The target is large ribosomal subunit protein uL14 from Mycoplasma mobile.

Target sequence: MIQEESRVKVADNSGAKEVGIIRNLGGSVKKTSNIGDIVVCSIKKALPTGLVKEGQVVRAVVVRTKYGIKRKDGTHIKFDDNAVVILKEDGTPRATRVFGPVARELRDKGYLKIVSLAPEVL

Starting binder: DEEYVEFTEKEIEKMRKAFEKAGVKFPFSEESLRLSLKEIDEMIRLINKNPELRKKFIEIMNQ

Co-folded model of the target and the binder:
Amino acid sequence: MIQEESRVKVADNSGAKEVGIIRNLGGSVKKTSNIGDIVVCSIKKALPTGLVKEGQVVRAVVVRTKYGIKRKDGTHIKFDDNAVVILKEDGTPRATRVFGPVARELRDKGYLKIVSLAPEVL
Amino acid sequence: DEEYVEFTEKEIEKMRKAFEKAGVKFPFSEESLRLSLKEIDEMIRLINKNPELRKKFIEIMNQ
């Protein structure tokens, strides 16, 4: 789970390196976020030549959490970090590449472009 | 089945105050505690266009 105000990594080539979570957008008022949730966040660190700049507010989707997710077969999948992928206004990825593994559950939630851009789907 | 995000009255008031302090008209009804994803995207667009609003929004939403 990722708390509000948490700093998390960006797992894409948008130029953003770190974001701070402002608010989860997953329907009901939520204070924590997990894989597949959409969040509003602010860019805390970014490359000067990237697609986004420090201080910008963006939407993003959570693609990894250390807490992970429990699956129907009884397994629990956990990742080594918490990471998001930056979204455009239409809900598709802003970047052209995704770094590191992403959870398979993203496919079920309709994030097919993110899954296709990831080097590994767990 | 999800086109809207619900906000508390406190959250709406915080957002409204941030827009007011930056001199930008709050574009949504105060009577509604729900914003569509399209409305949220418009809010984000307005925030990013105005450096003063962006600063106030982040400050107020973080407390």

Every structure here, like every gain, loss or tie in binding, is computed rather than measured.

The first candidate changes the binder by F7E, I44Y, R45Y and N62H. F7 rests against the target's R23, I44 covers its V40 and V57, R45 pairs with its E89, and N62 grazes its E5. The modelled interface deteriorates sharply, leaving no reliable placement. Tyrosine may be too bulky at 44, but four simultaneous changes obscure the cause.

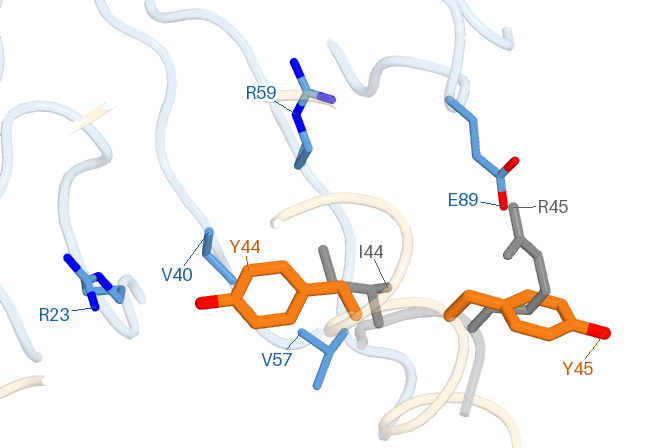
I44Y and R45Y, with old side chains gray and new ones orange, near target V40, V57 and E89 in blue. Dashes in these pictures mark polar contacts in a single prediction; only those that persist from model to model count as bonds in the text.

E2D and E31D shorten two loop acids that have no lasting contact with the target. Computed binding is essentially unchanged, and the starting design remains the incumbent. Neither aspartate finds a steady partner, which probably explains the tie.

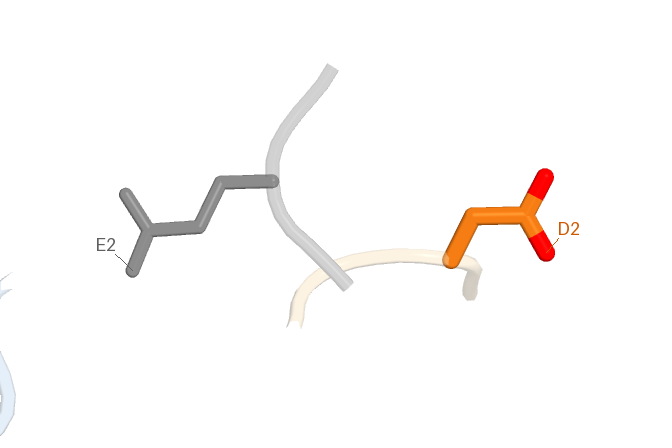
E2D, with the old binder overlaid on the new pose and no target residue close enough to draw.

E11W and I44W replace a first-helix glutamate, salt-bridged to target R23, and the second-helix isoleucine over target V40 and V57. This candidate is predicted to bind far worse, and its position is uncertain. The lost charge pair, crowding at the valines, or both could be responsible.

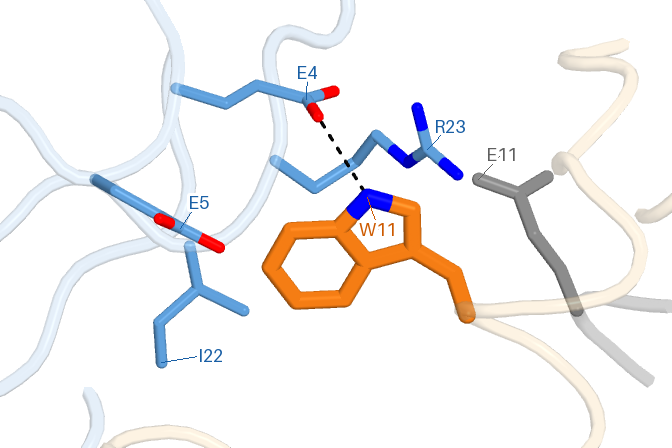
E11W beside target E5, I22 and R23.

D41N and I47V alter the second helix, where D41 forms a salt bridge with target R59 while touching target E89, and I47 meets target V57. The predicted effect is slightly positive, and both changes are kept. N41 hydrogen-bonds to R59 and the backbone of E89, while V47 still reaches V57. A neutral amide plausibly serves the arginine without repelling the neighbouring glutamate.

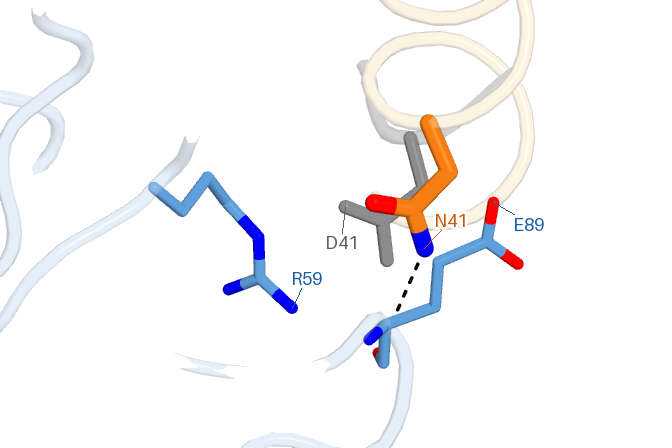
D41N with target R59 and E89.

Next come I40V, N41D, I44L and R45K. In the incumbent, I40 touches the target's L25, N41 its R59 and E89, I44 its V57 and R59, and R45 its E89. Computed binding goes down. D41 regains the R59 salt bridge, but K45 meets E89 without forming one, and binder R54 loses its hydrogen bond to target G55. Poorer charge balance around E89 may contribute.

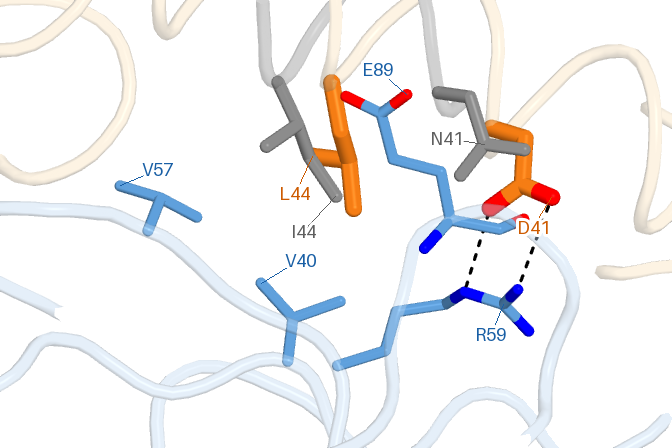
I44L and N41D among target V40, V57, R59 and E89.

N41D and I44L are now tried alone, replacing the amide bonded to target R59 and E89 and the isoleucine against target V57 and R59. The pair is predicted to weaken binding. L44 reaches target V40, V57 and V58, and D41 pairs with R59, but binder E6 and F7 lose hold of target R23. Returning an acid beside E89 is a plausible cost, though the two changes are not separated.

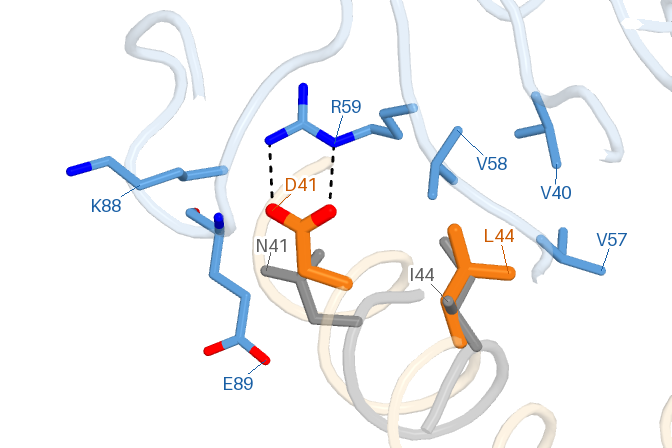
I44L and N41D with target V40, V57, V58, R59 and E89.

E11L and N62H replace the salt-bridge partner of target R23 and a third-helix residue lying against target E5. The predicted effect is negative. H62 adds contact with target I22, and L11 still touches R23, but binder E6 and F7 let go of that arginine. Leucine cannot complement its charge, which may loosen the whole cluster.

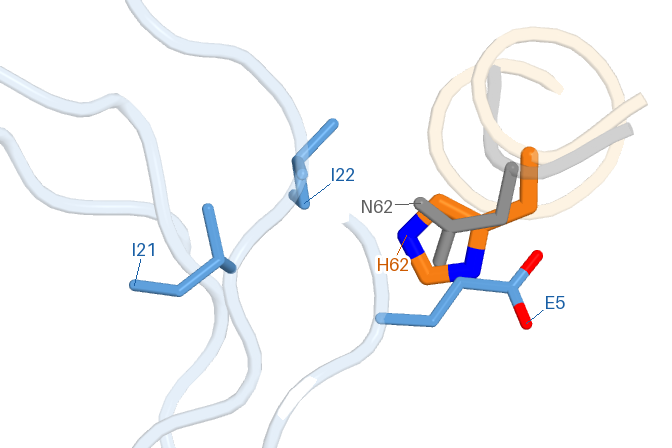
N62H near target E5, I21 and I22.

I44F and R45Y put aromatic rings where the binder contacts target V57 and R59 and pairs with target E89. Computed binding falls steeply, and no trustworthy arrangement emerges. A rigid ring may fit poorly against the valine surface, and tyrosine cannot supply arginine's charge.

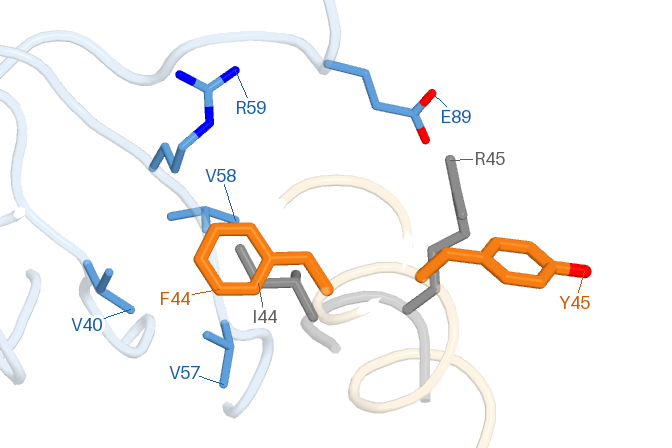
I44F and R45Y beside target V40, V57, R59 and E89.

Another candidate combines V5M, I44Q, R45Y and N48L. V5 in the binder's strand touches the target's L25, I44 its V57 and R59, and R45 its E89, while N48 hydrogen-bonds to the backbone of its V57. The predicted effect is strongly negative, and the binder has no dependable position. Likely costs include a polar group on a hydrophobic patch and the loss of two polar anchors.

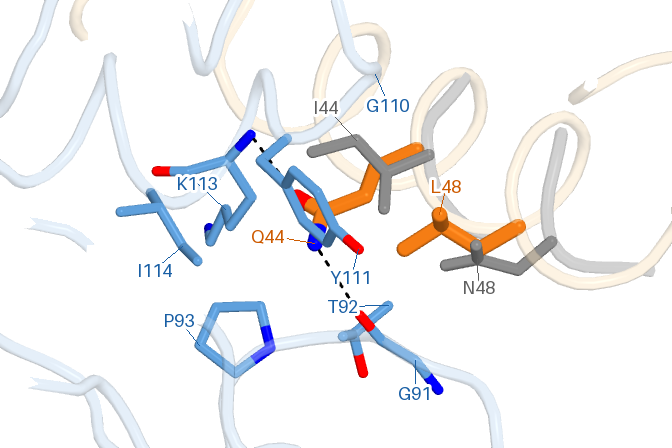
I44Q and N48L, with the old binder overlaid on the new pose, and target T92, P93, Y111 and I114.

E6P alters a strand residue whose backbone hydrogen-bonds to target R23, and L33G a loop residue with no regular target partner. The modelled interface holds level, so neither is adopted. P6 keeps the bond and touches target V29, while G33 stays out of contact. Proline retains a backbone carbonyl, which may explain the tolerance.

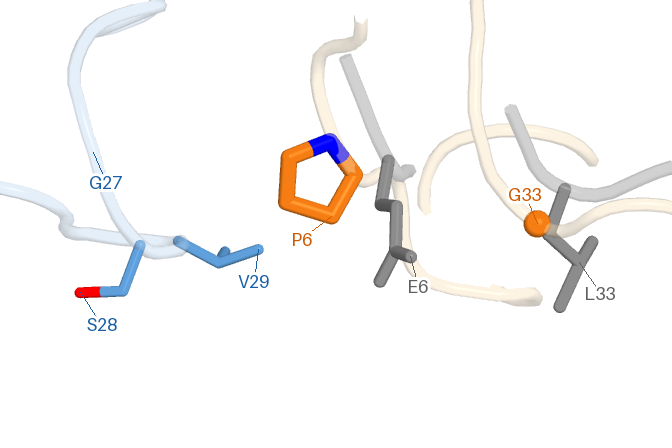
E6P and L33G, with target G27, S28 and V29.

In the third helix, R54Q and N62K replace residues that hydrogen-bond to the backbone of target G55 and lean on target E5, respectively. The predicted effect is neutral, and the incumbent stays. Q54 only brushes target G55 and Q56, and K62 keeps E5 but approaches the like-charged target K44. New hydrogen bonds from binder Y4 to target G26 and S28 may offset these costs.

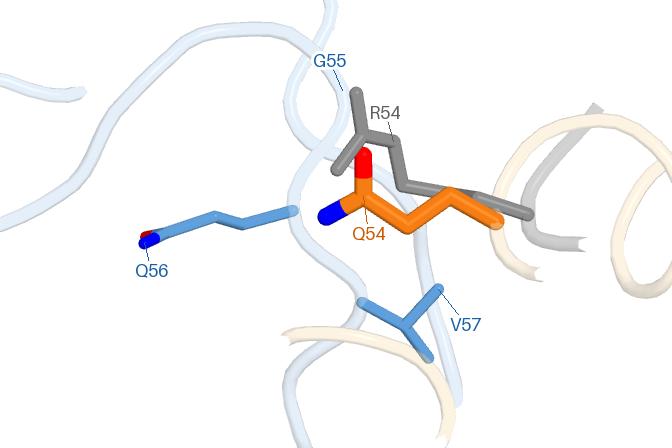
R54Q next to target G55, Q56 and V57.

I44L is then paired with R54Q, changing the contacts with target V57 and R59 and with target G55. The modelled interface improves, making this the incumbent. L44 lies against target V57 and V58, Q54 keeps the G55 hydrogen bond, and binder F57 gains contact with V57. Since R54Q previously appeared in a tie, leucine's shape may be the benefit, and its earlier setbacks may reflect N41D. Neither change is tested alone, however.

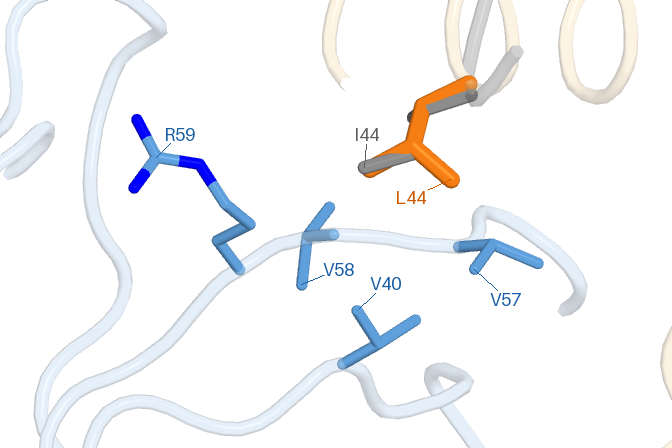
I44L against target V40, V57, V58 and R59.

E11K, L37Q, N41K and N62K follow. E11 pairs with the target's R23, L37 skims its R59, N41 bonds to its R59 and E89, and N62 touches its E5. The candidate is predicted to bind much worse and cannot be placed reliably. Repulsion is a reasonable guess, since lysines arrive at positions near target R23, R59 and K44.

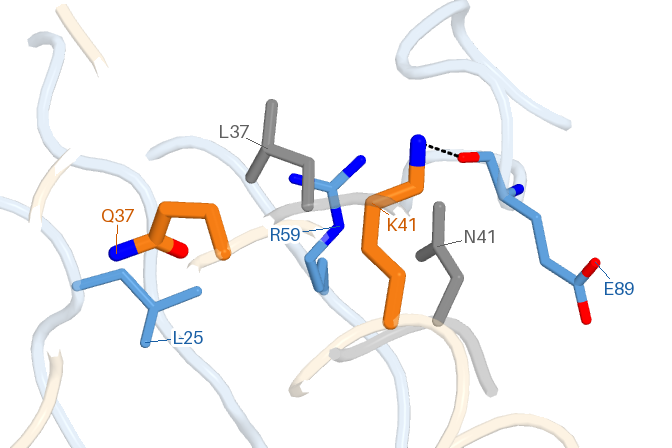
N41K and L37Q near target L25, R59 and E89.

Of the changes I12M, E13G, K25F and L37M, only L37M replaces a residue at the interface, one in faint contact with target R59. Computed binding goes up slightly, and all four are carried forward. M37 settles against R59, and binder E6 regains a backbone hydrogen bond with target G27. Flexible methionine may reach the arginine more easily. The other three still lack steady target contacts, so any contribution from them is unexplained.

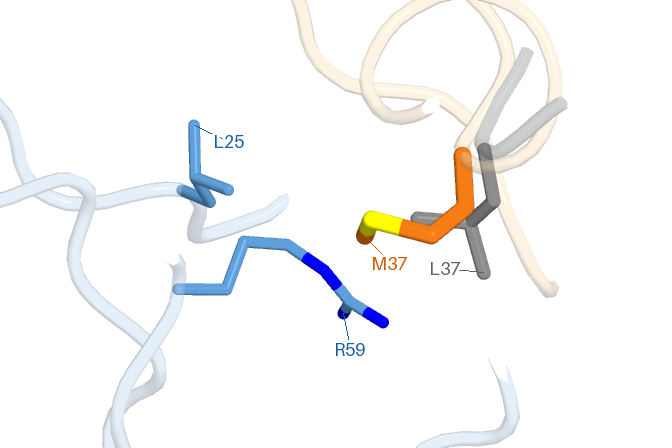
L37M with target L25 and R59.

E6N and L44W change a residue whose backbone bonds to target R23 and G27 and the leucine now covering target V40, V57 and V58. The modelled interface deteriorates severely, and the binder's placement becomes unclear. Asparagine can offer the same backbone bonds, so suspicion falls on tryptophan's bulk, in keeping with the other aromatics tried at 44.

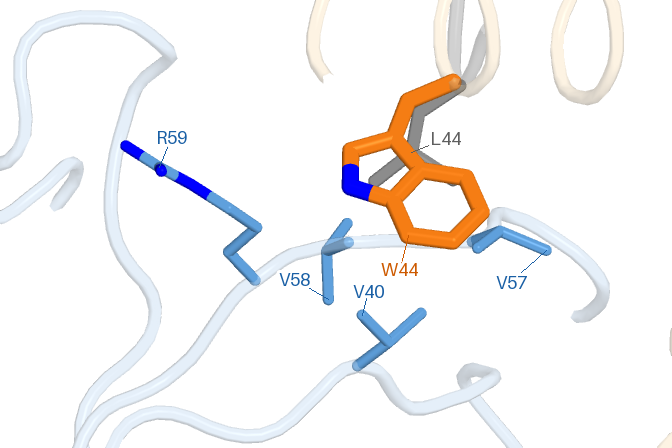
L44W beside target V40, V57, V58 and R59.

Y4Q and N62T replace a strand tyrosine that grazes target G27 and the asparagine against target E5. The predicted effect is probably negative, and the incumbent stands. Q4 only skims target L25, G26 and G27, while T62 keeps E5. Binder E6 loses its backbone bond to G27, which could account for a decline.

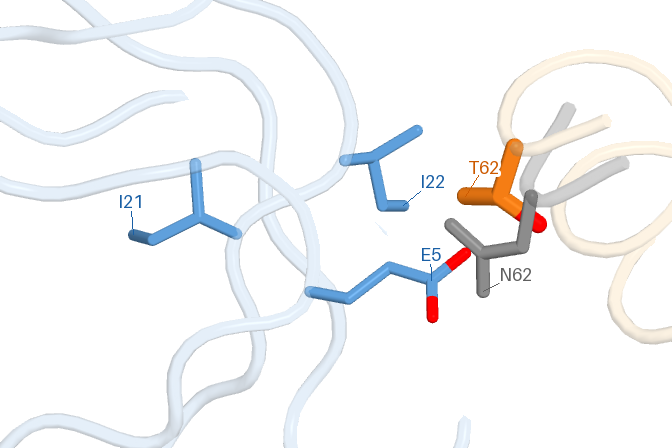
N62T near target E5, I21 and I22.

The best design overall carries I12M, E13G, K25F, L37M, D41N, I44L, I47V and R54Q. It is predicted to bind far better than the start, with moderate confidence in the modelled interface.

Final binder: DEEYVEFTEKEMGKMRKAFEKAGVFFPFSEESLRLSMKEINEMLRLVNKNPELQKKFIEIMNQ

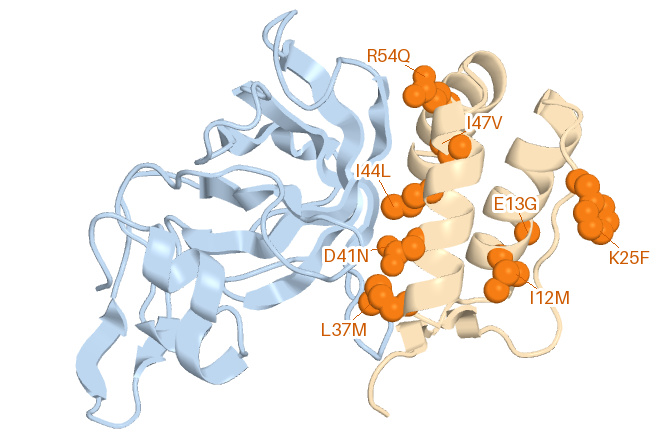
The final complex, with the target pale blue, the binder pale orange and side chains that differ from the start as orange spheres.

The predictions favor a binder that covers the target's V40, V57 and V58 with hydrophobic side chains: a medium-sized aliphatic residue such as leucine at 44, supported by V47, F57 and I58. Further nonpolar contacts run from binder V5 and I40 to target L25, M37 to target R59, and M61 to target I22.

Around this patch, the models favor matched polar partners: an acid at binder position 11 for target R23, a neutral amide at 41 between target R59 and E89, and arginine at 45 for E89. Amides at 48 and 54 bond to the target backbone at V57 and G55, while the backbone of binder residue 6 holds target R23 and G27. Though always tested alongside other changes, the things to avoid appear to be aromatics or glutamine at 44, a charge at 41, and loss of the salt bridges at 11 and 45.